The target is riboflavin biosynthesis protein from Bacillota.

Target sequence: MKILDFEKRYDIPVALALGFFDCIHKGHQKLCERVIEYSKSNGIESALLTFTNDPNVLFGNEKQIYCFSDRVKVLEKCGLNVVIGASFDDKFASLSPLDFLDVLTSNFNVKSIFVGADYTFGKFAAGNVDLLREYCDSKRISLCVVPFETSDGVKISTSKLKSYVKNGQVDKLNEYLALPYFMSGEVLHARHKGTGMGFPTTNIAPDESRLQLENGIYATFCEVDGKIFKSMTNVGTKPTFSDNSISVETYIIDFSGDLYGKNIVVYFIEKMRDIVKFASQAELKAQLDNDEVNAKKILDDFERNHADSLLFRGDK

Starting minibinder: MKKKKKKRLSPKNAKKAKKFKDEKEIKDFIRKILNLPDDVEFTAFMMGSEEDGDPFKAFVIIRE

All structures and effects on binding described here are computed, not measured in an experiment.

## Mutant 1: G48W

What does G48W, in the binder's second strand, do to the starting design?

Result: It ranks far worse and is dropped. G48 forms a backbone hydrogen bond with target T120, whereas the mutant cannot be placed reliably. There is probably no room for an indole where the backbones meet.

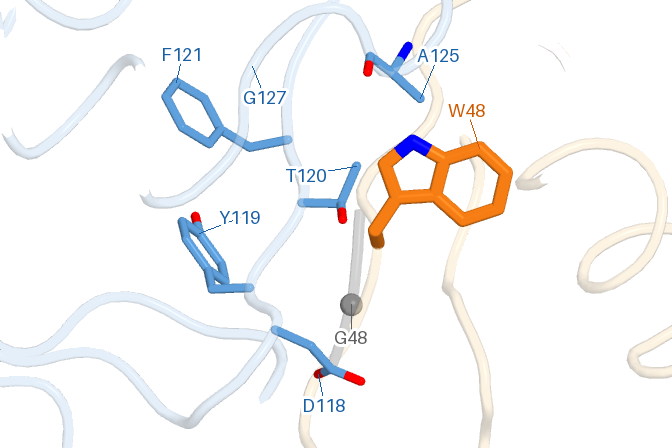
G48W laid onto the earlier pose near target Y119, T120 and F121, with the old side chain gray, the new one orange and the target blue. Here and below, any dashes link polar atoms that lie close in one sampled model; the discussion ignores those that don't recur across predictions.

## Mutant 2: E50D

Does shortening an acidic binder loop residue with E50D matter?

Result: Predicted affinity is essentially unchanged, so E50 stays. Its backbone hydrogen bonds to target D118 and K155 disappear, and D50 puts negative charge near D118. These seemingly unfavorable changes do not explain the neutral outcome.

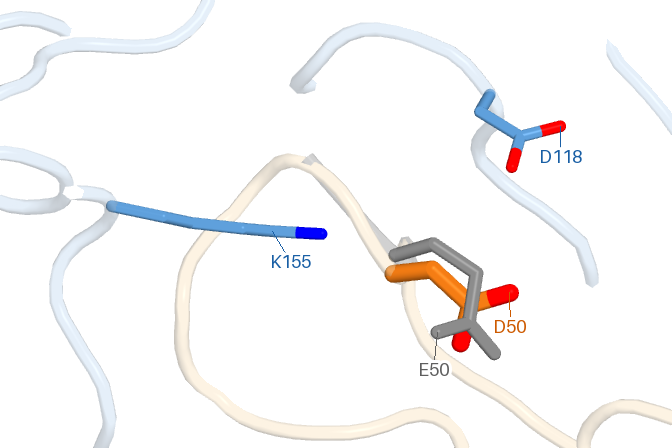
E50D beside target D118 and K155.

## Mutant 3: M46L

How does M46L fare in the binder's second strand?

Result: Predicted affinity falls sharply, and M46 stays. Methionine lies against target F124 and A125 while its backbone pairs with G122; leucine yields no dependable pose. Hydrophobicity alone seems insufficient, and a flexible, unbranched shape may matter.

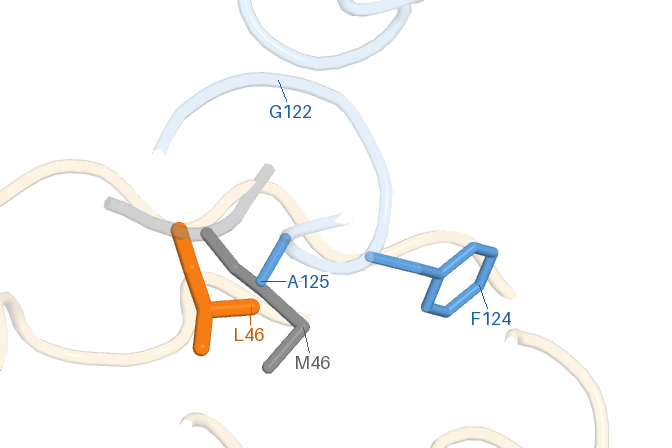
M46L with target G122, F124 and A125.

## Mutant 4: R8M

What follows when R8M removes a charge from the binder's first strand?

Result: The mutant ranks about the same and is set aside. A hydrogen bond to target N56 gives way to packing on N61, perhaps an even trade. Binder E50 also loses its bond to target K155, and binder F59 its contact with target N56.

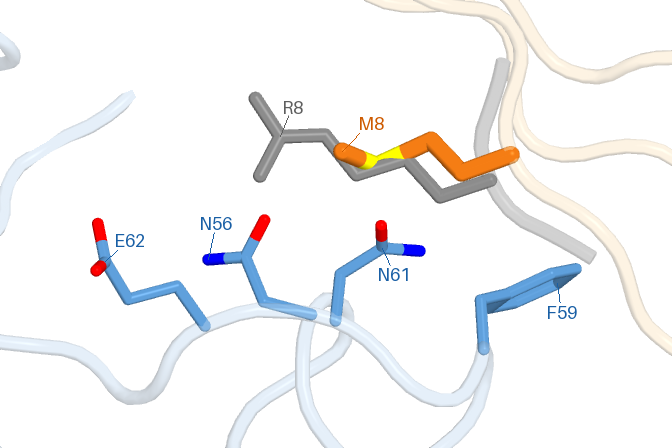
R8M near target N56, F59 and N61.

## Mutant 5: I26L

What is the effect of I26L in the binder's second helix?

Result: It is computed to be unfavorable, so I26 remains. Isoleucine rests against target F124, but with leucine the binder's placement is uncertain. Moving the branch point may disturb the fit around that ring.

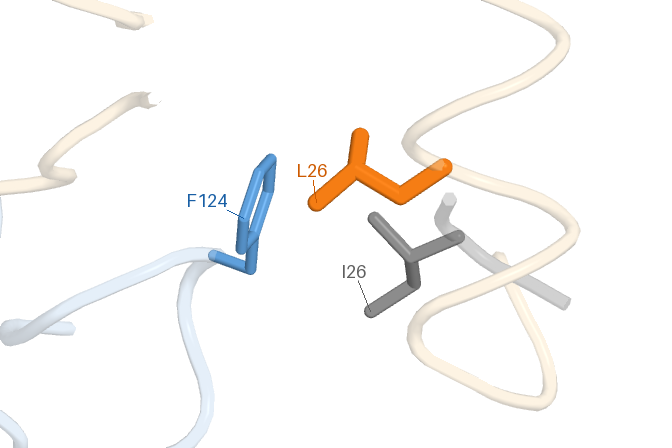
I26L beside target F124.

## Mutant 6: T43D

How does adding an acid to the binder's second strand with T43D turn out?

Result: It ranks worse and is discarded. T43 only grazes target A93, S94, K123 and F124, yet the mutant has no reliable pose. Aspartate's poor strand propensity or the cost of desolvating it could be responsible.

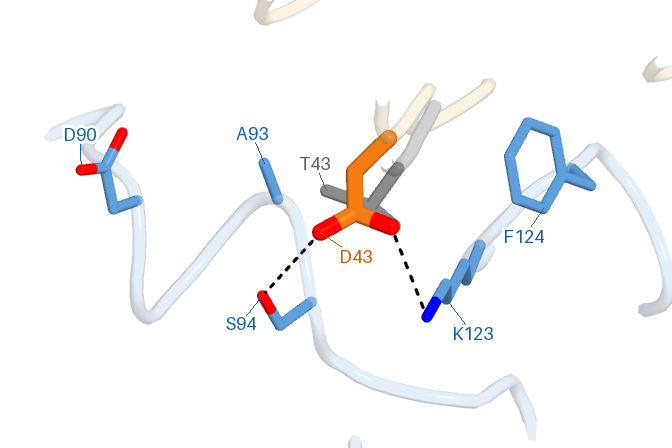
T43D among target A93, S94, K123 and F124.

## Mutant 7: M46Q

What happens when M46Q puts an unbranched, polar side chain in that strand?

Result: Predicted affinity falls, leaving the starting sequence as the best design so far. No trustworthy pose emerges to compare with methionine's packing on target F124 and A125. Together with M46L, this suggests that both shape and nonpolar character count.

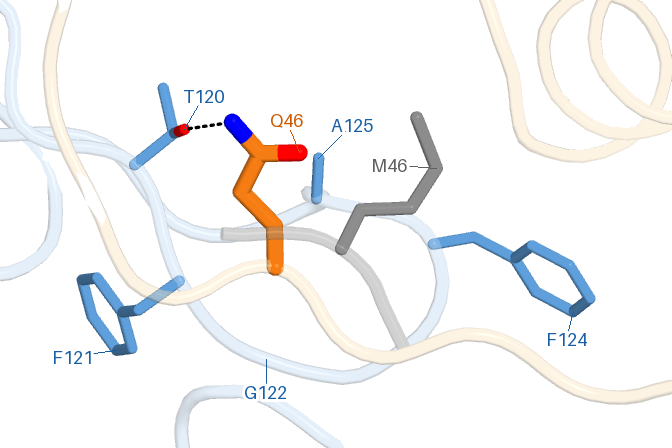
M46Q with target G122, F124 and A125.

## Mutant 8: R8M and P55S

What does R8M do when joined by P55S in a binder loop?

Result: The pair ranks better, and both edits are carried forward. M8 exchanges arginine's hydrogen bond to target N56 for packing on target F59 and N61. P55 skims target T158 and S159, while S55 skims F20. Binder K18 gains a hydrogen bond to the backbone of target D118, although binder K4, M47 and E50 lose contacts.

Since R8M alone is neutral, the gain appears to need P55S, by itself or in combination. Removing proline may let the loop settle differently.

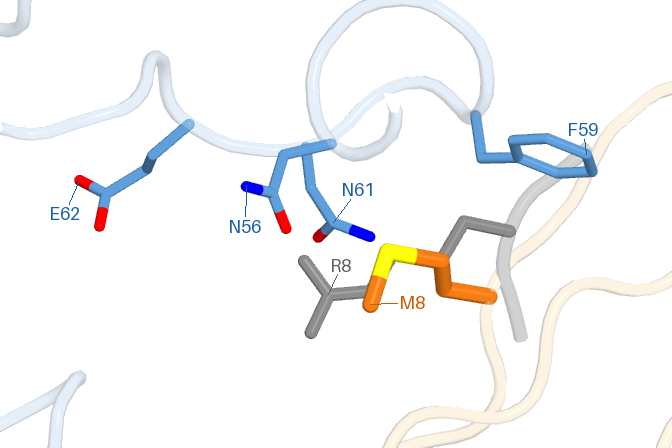
R8M near target N56, F59, N61 and E62.

## Mutant 9: D52I

How does D52I, trading an acid for a hydrocarbon in the same loop, compare?

Result: Predicted affinity rises greatly, making this the best design so far. D52 only brushes target I156, whereas I52 lightly touches F21, H25, G27, H28, L31, G116 and F148. This largely nonpolar pocket plausibly prefers an uncharged occupant, though such light contacts hardly explain the size of the gain.

Elsewhere, binder M47 regains target F20, binder S49 gains a hydrogen bond to target D118, and binder K18 leaves D118 for target T120.

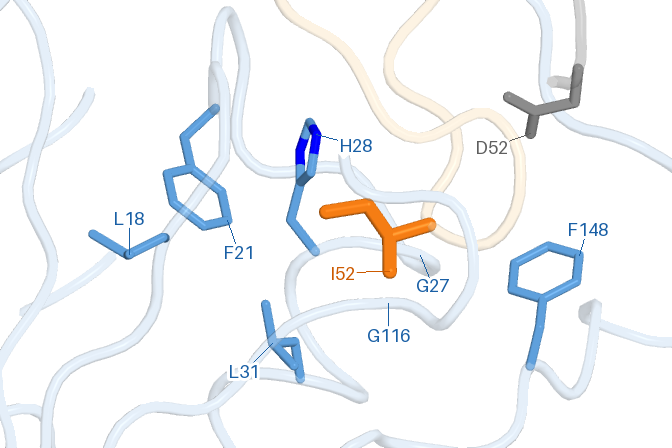
D52I near target F21, H28, L31 and F148, with the old binder laid onto the new pose.

## Mutant 10: E23M

What comes of replacing an acid in the binder's second helix with E23M?

Result: The mutant ranks worse, so E23 stays. Both side chains lie against target F124, and binder I52 gains packing on target L31. The contacts leave the decline unexplained.

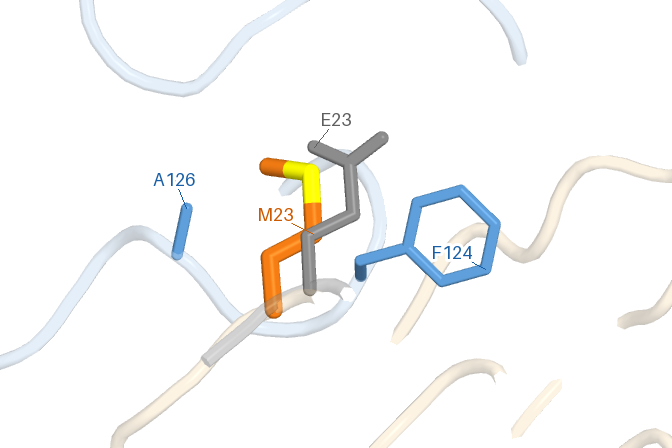
E23M beside target F124 and A126.

## Mutant 11: I52K

What if I52K puts a positive charge in the binder loop?

Result: The edit is computed to be highly unfavorable, and I52 is retained. Lysine lies against target K155 instead of entering isoleucine's pocket. Binder D54 loses its hold on target F20 and H28 and bonds to the T158 backbone, while binder K18 returns to target D118. With aspartate and lysine both far behind isoleucine, this position seems to favor a nonpolar side chain over either charge.

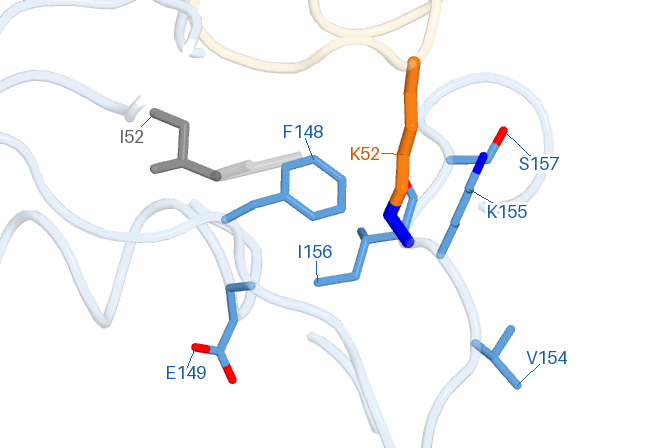
I52K near target F148, K155 and I156, with the old binder laid onto the new pose.

## Mutant 12: K57R and F59L

How do K57R and F59L fare together in the binder's third strand?

Result: Predicted affinity falls, and neither is kept. R57 preserves lysine's packing on target F20 and adds a salt bridge to target D54. L59 keeps target F59 and F88 and adds A93, but loses the ring's contacts with F20 and P55. Binder I61 also loses target F59. Reduced aromatic coverage may outweigh the salt bridge, but neither edit is tested alone.

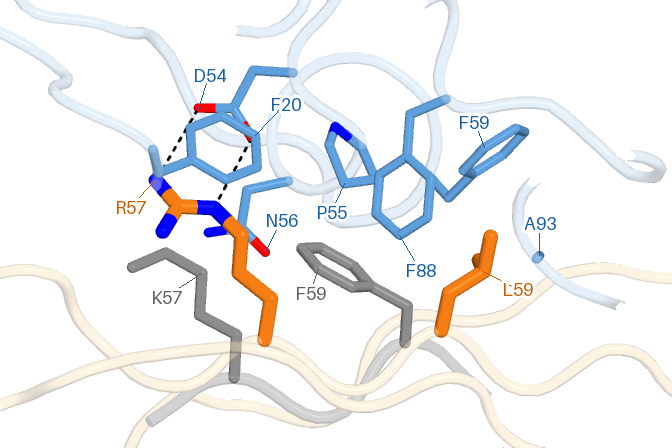
K57R and F59L with target F20, D54, P55, F59 and F88.

## Mutant 13: K18H

Does K18H, in the binder's first helix, make a difference?

Result: It ranks about level, so K18 remains. Histidine hydrogen-bonds to target T120 where lysine packs, while binder F56 loses contact with T120. The gains and losses may cancel.

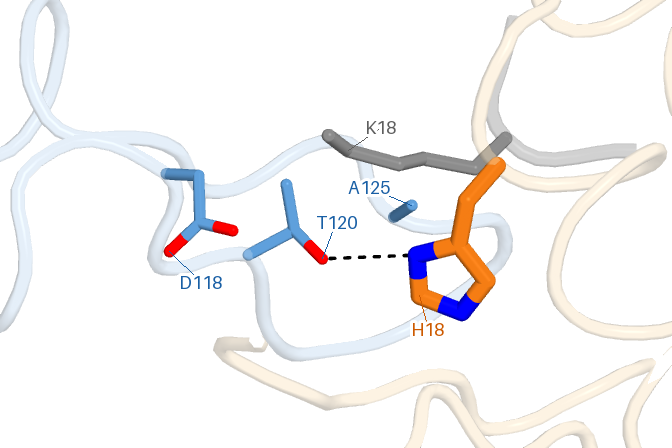
K18H near target D118, T120 and A125.

## Mutant 14: F45W

What does enlarging a ring in the binder's second strand with F45W do?

Result: It is computed to be favorable and is carried forward. W45 retains phenylalanine's contacts with target F88, F92, A93 and G122 and also reaches L95 and F100. The indole probably fills this hydrophobic pocket more fully, even as binder F59 loses target F20.

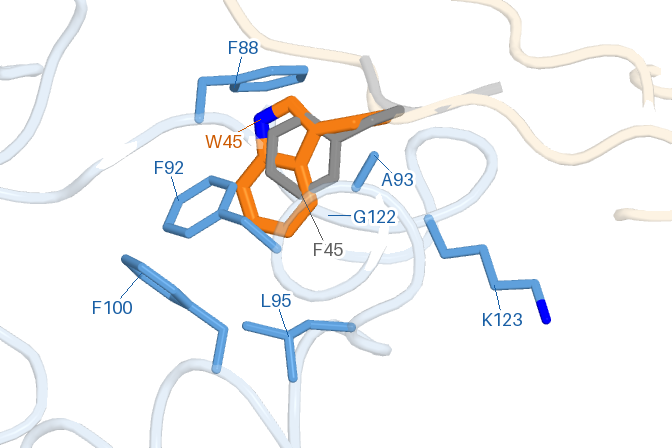
F45W among target F88, F92, L95 and F100.

## Mutant 15: V60W

How does tryptophan fare in the binder's third strand, as V60W?

Result: Predicted affinity falls steeply, and V60 stays. Valine makes only glancing contact with target F59, and the mutant cannot be positioned with confidence. The added bulk may disrupt the binder's own packing.

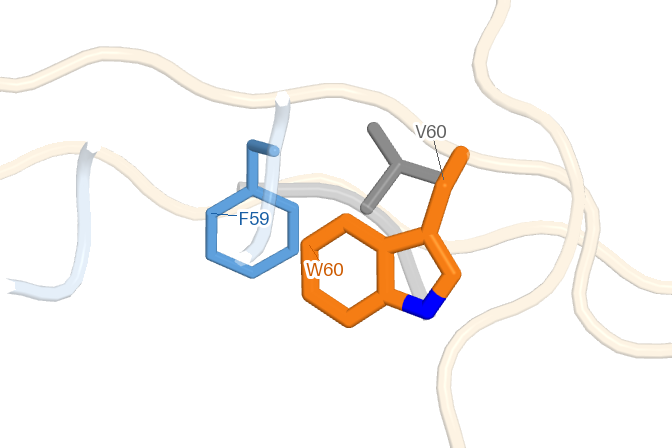
V60W beside target F59.

## Mutant 16: F42V and M46H

What is the combined effect of F42V and M46H in the binder's second strand?

Result: The pair ranks far worse and is rejected. V42 scarcely reaches target F124, which F42 packs against, and binder I30 loses that ring too. H46 keeps methionine's backbone bond to target G122 and its packing on F124 and A125, but binder W45 loses target L95. A looser enclosure of F124 is a plausible cause, though the edits' effects cannot be separated.

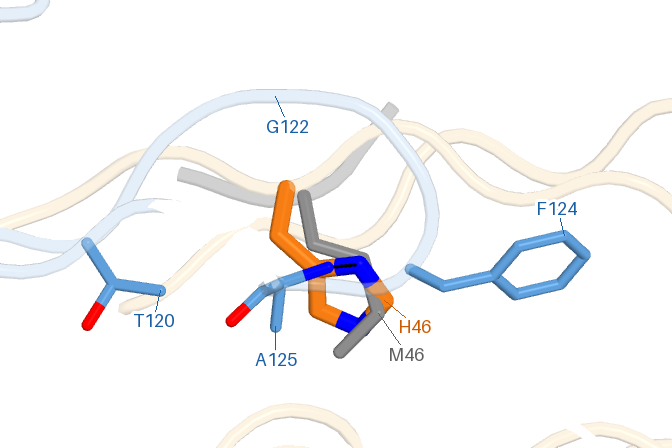
M46H with target G122, F124 and A125.

## What this target wants

The best design overall carries R8M, F45W, D52I and P55S and ranks far better than the start, with a confidently predicted interface.

Final sequence: MKKKKKKMLSPKNAKKAKKFKDEKEIKDFIRKILNLPDDVEFTAWMMGSEEIGDSFKAFVIIRE

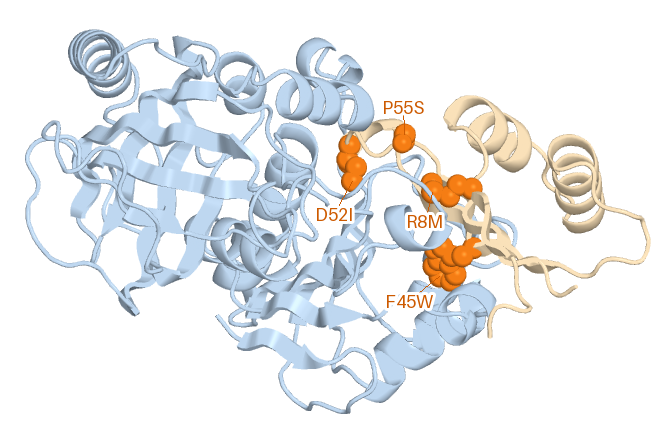
The final complex, with the target pale blue, the binder pale orange and side chains that differ from the start as orange spheres.

The predictions favor a binder strand whose A44, M46 and G48 backbones pair with target F124, G122 and T120, with methionine at 46 and little bulk at 48. They also favor a large aromatic at binder 45 for the pocket around target F92, and a nonpolar side chain at binder 52 near target F21 and L31.

Binder E23, I26, K27, I30 and F42 surround target F124, where even a conservative edit can lower predicted affinity. Binder M8, F59 and I61 cover target F59, and serine is favored at binder 55, at least alongside M8. The predictions argue against tryptophan at binder 48 or 60, charge at 52, aspartate at 43 and, less certainly, shrinking the rings at 42 and 59.